The target is a bacterial capsular biosynthesis protein. Its site combines a beta strand, with which the second strand of a 63-residue minibinder pairs, and a neighbouring helical surface that carries both hydrophobic and charged side chains. Every structure and every effect on binding described here is computed rather than measured.

Target sequence: MKENYANYIYVDLDGTLCPLKGQGERYEDLPANEEVIRRLLVARKQGYQIVIHTARNMRTYQGELSRINIETAPCILEWLKKRNVPFDGLLVGKPWPGPRGYYVDDRTVRPDEFVRLDEEGIRTLLMGPEAGGI

Starting binder sequence: NPPPKLYRVKVRLRFRDDPDREPVQVYFEEEISDPALARPELIAYWERNGRDVVSISLRRLDQ

Predicted structure:
């Protein structure tokens, strides 16, 4: 059944699909996290749309999105292609939370949880006792 | 010059060196003064970077 509702997975890039870039490293040379890629392939077959959502270079360009589009997005697209990452879209300009910041969200999993759990496990993690307690 | 407005930009791209691959989308928000001028600039930009532009959508966010 083709629906009007798509289900999305927004997956981070740095620290998730690849390691954080260290001193002296280049983004184009970073290895892909093959376990995350394998899991994304499974999710895509389950009907999810995959969107890479990244704050890459938001610190460097102080949130200037025109610089991100010119300097960052083409390099990311090439890397994703070379590493055979399954994706349907790339969303740049994710707010960078600063050096000590973090995100709080009820619909997130850590990369290790994403790799370890199947779809039912993720649903239980996100919708567990809170959803099931009724 | 009219003041720039914030737009949601969606560009659907095909990799020129891999034409059988399904198109991908790039999303971003950008301040644009003249969307009619921005469209050909976006096409030229992505083509210079080895992609064919399948479509561009510019949606104003503050209206």
């Amino acid at each position: 059944m083709k629906e009007n509702y798509a289900n999305y997975i927004y997956v981070d890039l740095d620290g998730t699909l690849c390691p954080l870039k260290g001193q002296g490293e280049r983004y184009e040379d970073l290895p892909a996290n093959e376990e995350v890629i394998r899991r994304l392939l499974v999710a895509r077959k389950q009907g999810y749309q995959i969107v890479i959502h990244t704050a890459r270079n938001m610190r460097t360009y102080q949130g200037e999105l025109s610089r991100i589009n010119i300097e960052t997005a083409p390099c990311i697209l090439e890397w994703l292609k070379k590493r055979n990452v399954p994706f349907d879209g790339l969303l740049v300009g994710k707010p960078w939370p600063g050096p000590r910041g973090y995100y709080v969200d009820d619909r997130t999993v850590r990369p290790d949880e994403f790799v370890r759990l199947d779809e039912e496990g993720i649903r239980t993690l996100l919708m567990g006792p809170e959803a099931g307690g009724i | 010059n009219p003041p720039p407005k914030l737009y949601r930009v969606k560009v659907r791209l095909r990799f020129r060196d891999d034409p059988d691959r399904e198109p991908v989308q790039v999303y971003f928000e950008e301040e644009i003064s003249d969307p009619a001028l921005a469209r050909p600039e976006l096409i030229a930009y992505w083509e210079r970077n080895g992609r064919d532009v399948v479509s561009i959508s510019l949606r104003r966010l503050d209206q």

Trial 1 is Y45V, in the binder's first helix. Tyr45 hydrogen-bonds to the backbone of target Asn69 and Ile70 and rests against Ile70 and Pro74. The variant ranks about level with the starting design. Valine keeps only the Ile70 contact, which suggests that the tyrosine's other interactions add little net benefit. The starting design remains the current lead.

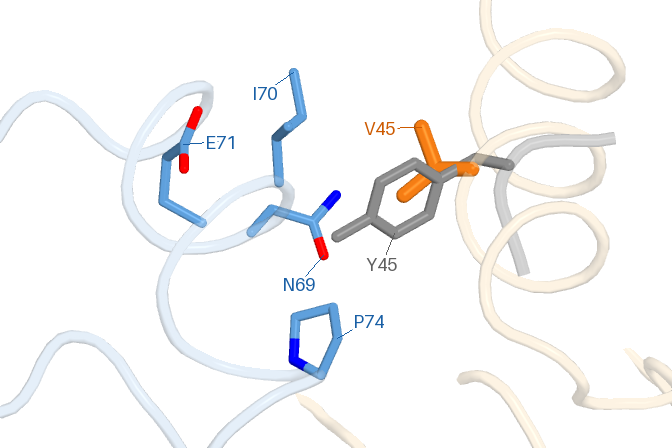
Y45V, with the old side chain in gray, the new one in orange, and target Asn69, Ile70, Glu71 and Pro74 in blue. In every panel, a dashed line is a polar contact in that particular model; only those that persist from model to model count as bonds in the text.

Trial 2, E29I, moves to the pairing strand, where Glu29 only grazes target Leu65. Predicted affinity is essentially unchanged. Isoleucine does settle against Leu65, and binder Glu30 gains a hydrogen bond to target Asn69, but the added contacts bring no clear advantage and the replacement is dropped.

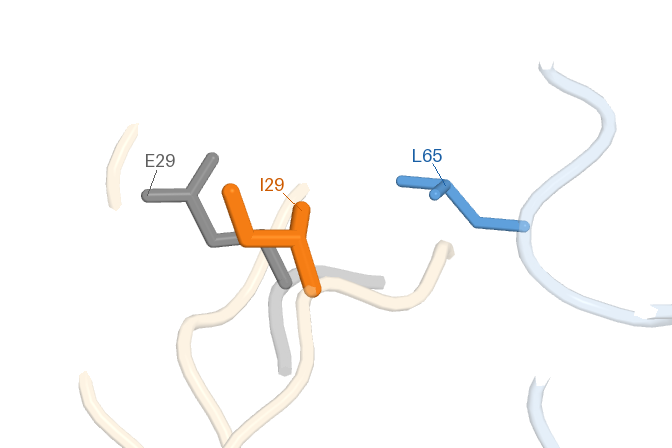
E29I beside target Leu65.

Trial 3 makes the replacement E30T next door, at a glutamate in marginal contact with target Ser66. It comes out even with the current lead. Threonine engages Ser66 just as faintly, so there is probably little to gain or lose in this exchange.

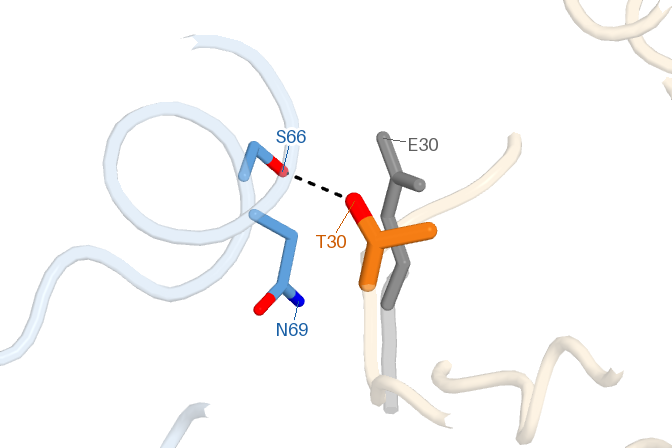
E30T with target Ser66 and Asn69.

Trial 4 is Q25D. Binder Gln25 takes part in the strand pairing, its backbone hydrogen-bonded to those of target Asp88 and Leu90. This variant ranks far better and becomes the current lead. Asp25 makes the same backbone bonds, so the contacts do not explain the gain. The side chain is shorter and now negatively charged, hardly an obvious advantage near a target aspartate.

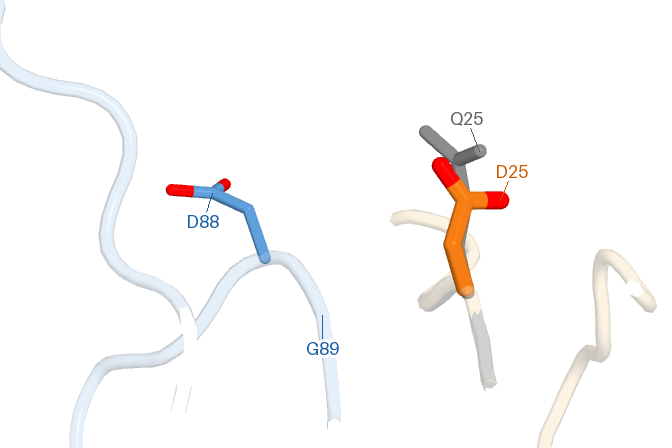
Q25D with target Asp88 and Gly89.

Trial 5 adds Y27M. In the current lead, Tyr27 pairs through its backbone with target Leu90 and Val92, while its side chain lies against Leu91. Predicted affinity is higher, and Q25D/Y27M is carried forward. Met27 preserves the backbone bonds and contacts target Val51 and Gly89 as well as Leu91. A flexible, nonpolar side chain may fit this patch more comfortably than a rigid ring. Tyrosine reaches the same residues in the starting design, though, so reach alone is unlikely to be the whole reason.

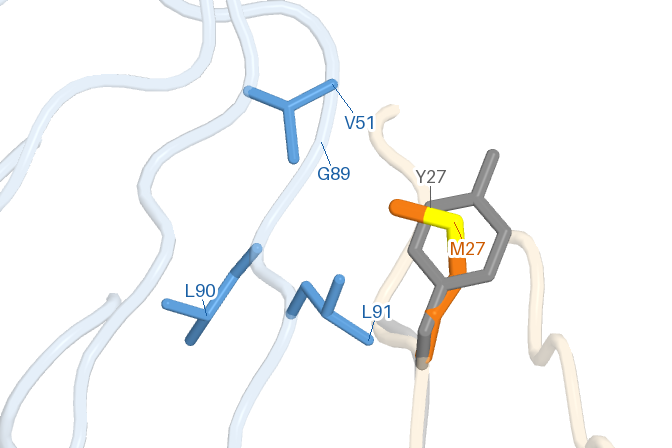
Y27M among target Val51, Gly89, Leu90 and Leu91.

Trial 6 tests F15V in the binder's first strand, where the phenylalanine sits against target Leu77 and Lys81. The variant is predicted to bind far more weakly. Valine loses Leu77 and scarcely reaches Lys81, and binder Asn49 also loses its contact with target Pro74. The likely cause is that valine is too short to cover the leucine and the nonpolar stem of the lysine. Phe15 stays.

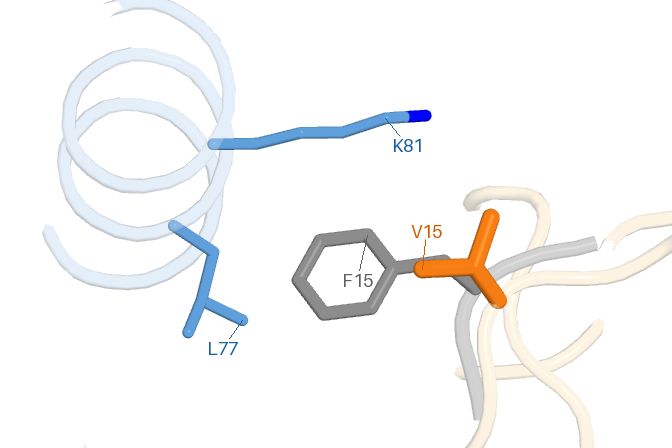
F15V with target Leu77 and Lys81.

In trial 7, E30Y puts an aromatic ring in place of a glutamate that just brushes target Leu65 and Ser66. The ranking hardly moves, and the current lead stands. Tyr30 makes fuller contact, with target Ser66 and Ile70, but covering this part of the surface appears to be worth little.

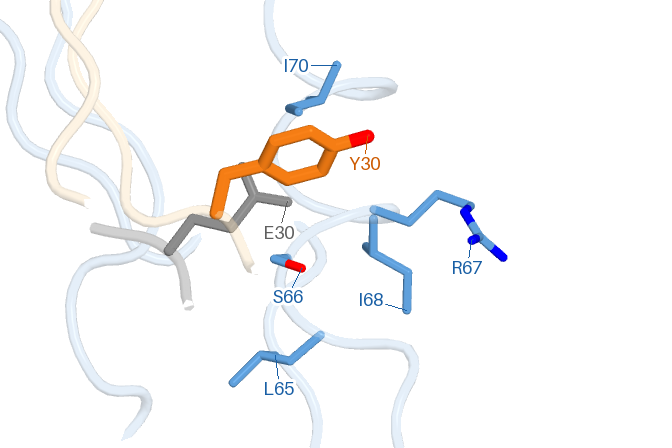
E30Y with target Leu65, Ser66, Arg67, Ile68 and Ile70.

Trial 8, L13F, enlarges a first-strand residue that is only just in touch with target Leu77. It comes out behind in the prediction. Phe13 now leans on Leu77, and binder Phe15 picks up target Phe87. However, the binder's helix gives up contacts: Tyr45 and Asn49 lose target Pro74, and Trp46 loses target Ala73. The extra bulk plausibly shifts how the helix sits, costing more than the local gain is worth, and Leu13 is retained.

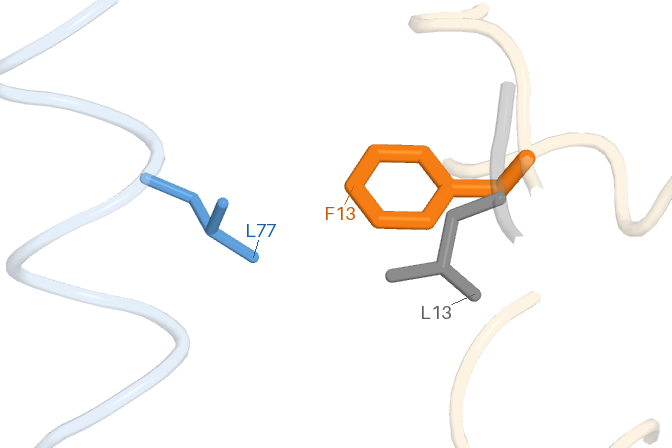
L13F next to target Leu77.

Trial 9 is M27Q, at the methionine that covers target Val51, Gly89 and Leu91. Predicted affinity is much lower, so Met27 stays. Glutamine keeps the backbone pairing and the Leu91 contact but loses Val51 and Gly89, and a new contact between binder Val26 and target Leu90 does not make up for it. Since glutamine and methionine are similar in length and flexibility, the probable trouble is a polar amide on a hydrophobic patch.

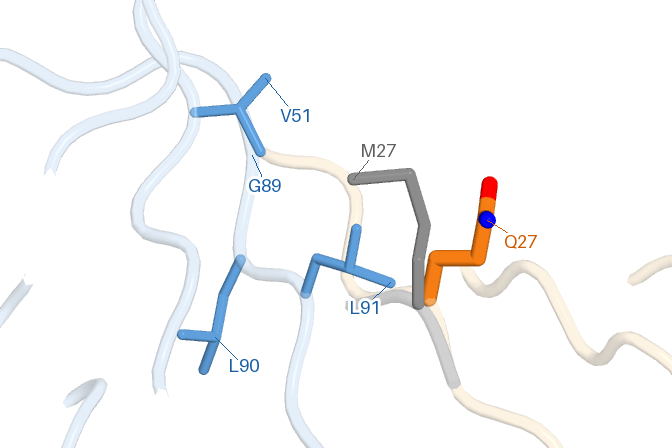
M27Q with target Val51, Gly89, Leu90 and Leu91.

Trial 10 reverses a charge with E30K, where Glu30 lightly touches target Leu65 and Ser66. The prediction shows no real difference from the current lead, which is kept. Lysine only skims target Ser66 and Asn69, suggesting that the sign of the charge matters little here.

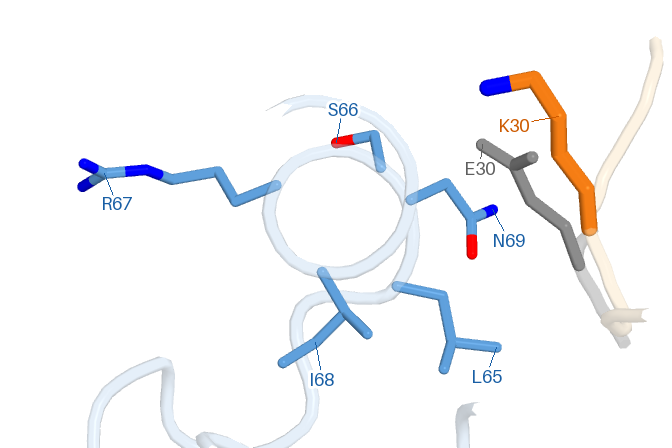
E30K with target Leu65, Ser66, Arg67, Ile68 and Asn69.

Trial 11 is F28I, on the pairing strand. Phe28 has only glancing contacts with target Asn69, Leu91 and Val92. The variant ranks worse and is set aside, even though isoleucine makes firmer contact, with target Leu65, Ile68, Asn69 and Val92. The contacts do not account for the loss. One possibility is that a flat ring fits the local packing better than a beta-branched side chain.

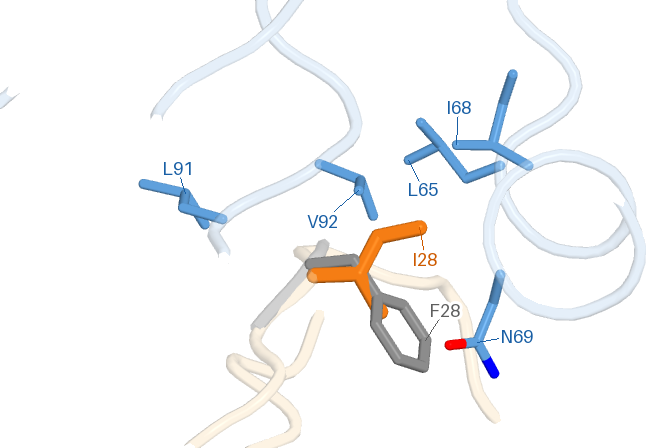
F28I among target Leu65, Ile68, Asn69, Leu91 and Val92.

Trial 12 makes the replacement R51F in the binder's third strand, where Arg51 forms a salt bridge with target Glu78. The variant is predicted to bind more tightly, making Q25D/Y27M/R51F the current lead. Phe51 lies against target Pro74 and Leu77, and binder Phe15 gains a contact with Glu78. The ring probably helps by extending the hydrophobic cluster that binder Phe15 and Trp46 form around Leu77. Salt bridges open to water often contribute little, and this packing seems to outweigh both the lost bridge and a new like-charge approach between binder Asp17 and target Glu78.

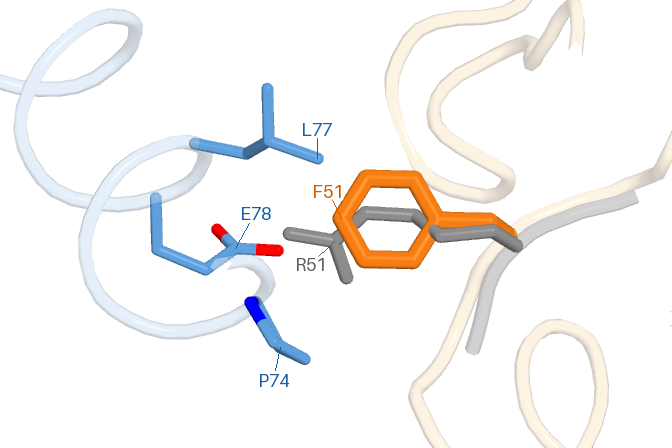
R51F with target Pro74, Leu77 and Glu78.

Trial 13 tries F28H. In the current lead, Phe28 rests on target Asn69. The two designs rank about equally, so phenylalanine stays. Histidine makes only slight contact with target Leu65, Leu91 and Val92. That it is tolerated where isoleucine is not supports the idea that ring shape matters more here than the amount of target contact.

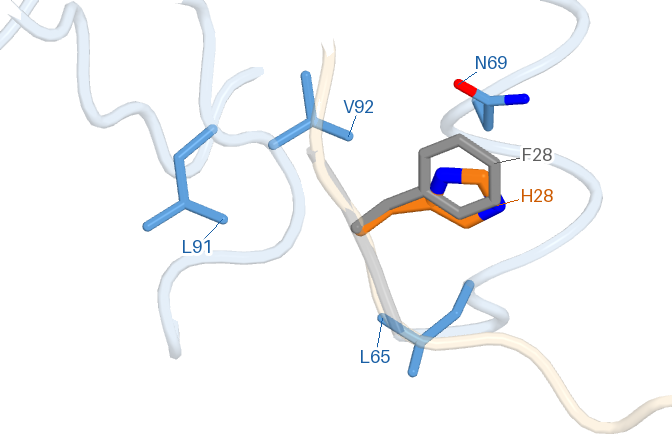
F28H with target Leu65, Asn69, Leu91 and Val92.

Trial 14, E30D, shortens a glutamate that now hydrogen-bonds to target Ser66. Predicted affinity holds steady, and the replacement is not adopted. Aspartate also bonds to Ser66, so either carboxylate appears to serve.

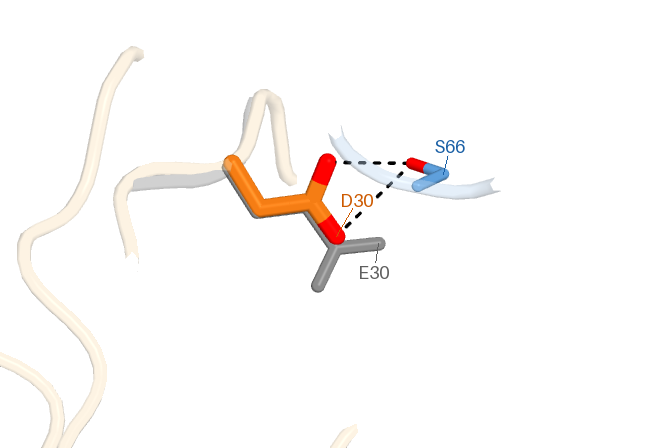
E30D beside target Ser66.

Trial 15 is V26L, at a pairing-strand valine that contacts target Leu77. It comes out neither ahead nor behind, leaving Val26 in place. Leucine meets target Ala73 and Leu90 instead, while binder Phe51 loses target Pro74. The larger side chain seems to redistribute the hydrophobic packing without improving it.

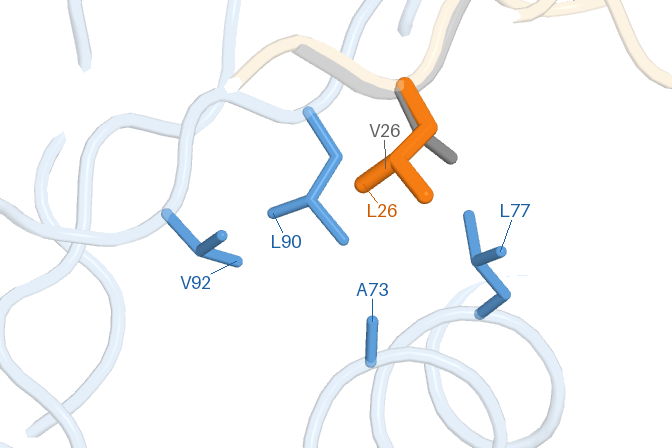
V26L among target Ala73, Leu77, Leu90 and Val92.

Trial 16 tests E29M, where Glu29 sits at the limit of contact with target Leu65. The variant ranks about the same as the current lead and is not kept. Methionine finds no consistent partner on the target, as would be expected of a position on the fringe of the interface.

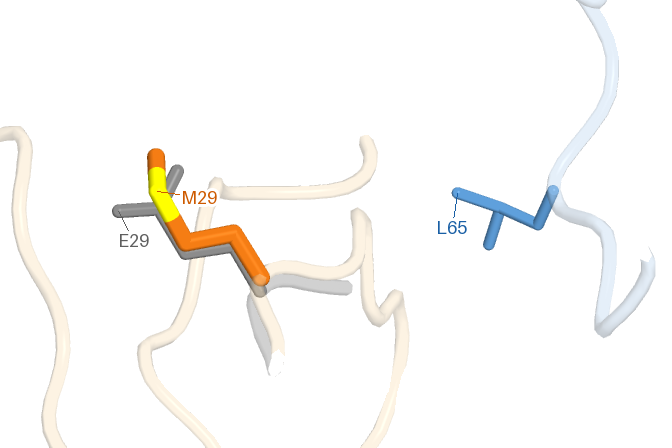
E29M with target Leu65.

The best design overall is Q25D/Y27M/R51F, which ranks far better than the start and has a confidently predicted interface. Its sequence is: NPPPKLYRVKVRLRFRDDPDREPVDVMFEEEISDPALARPELIAYWERNGFDVVSISLRRLDQ

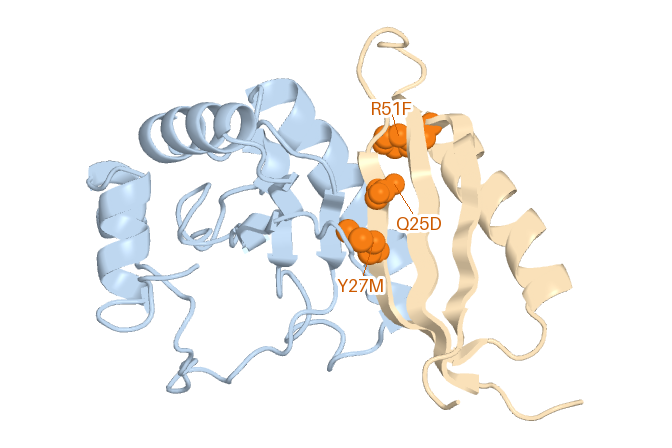
The whole final complex, with the target in pale blue, the binder in pale orange and the side chains of Q25D/Y27M/R51F as orange spheres.

For this target, the predictions favor a binder strand that pairs with target Asp88, Leu90 and Val92 through the backbones of binder positions 25 and 27. Aspartate is strongly preferred to glutamine at 25, for reasons the contacts leave open. At 27, flexible, nonpolar methionine does best of the residues tried, covering target Val51, Gly89 and Leu91. On the target's helix, the predictions favor large hydrophobic side chains around Pro74, Leu77 and Lys81, especially phenylalanine at binder positions 15 and 51. Binder Trp46 belongs to the same cluster and binder Asp17 forms a salt bridge with target Lys81, although no trial tests either.

The binder changes to avoid, according to the predictions, are shrinking Phe15, placing a polar amide at 27, adding bulk at 13, and exchanging the ring at 28 for a branched side chain such as isoleucine. Binder positions 26, 29, 30 and 45 accept the replacements tried with little effect. An added contact is therefore a poor guide by itself, and it is worth checking what the rest of the interface gives up to make room for it.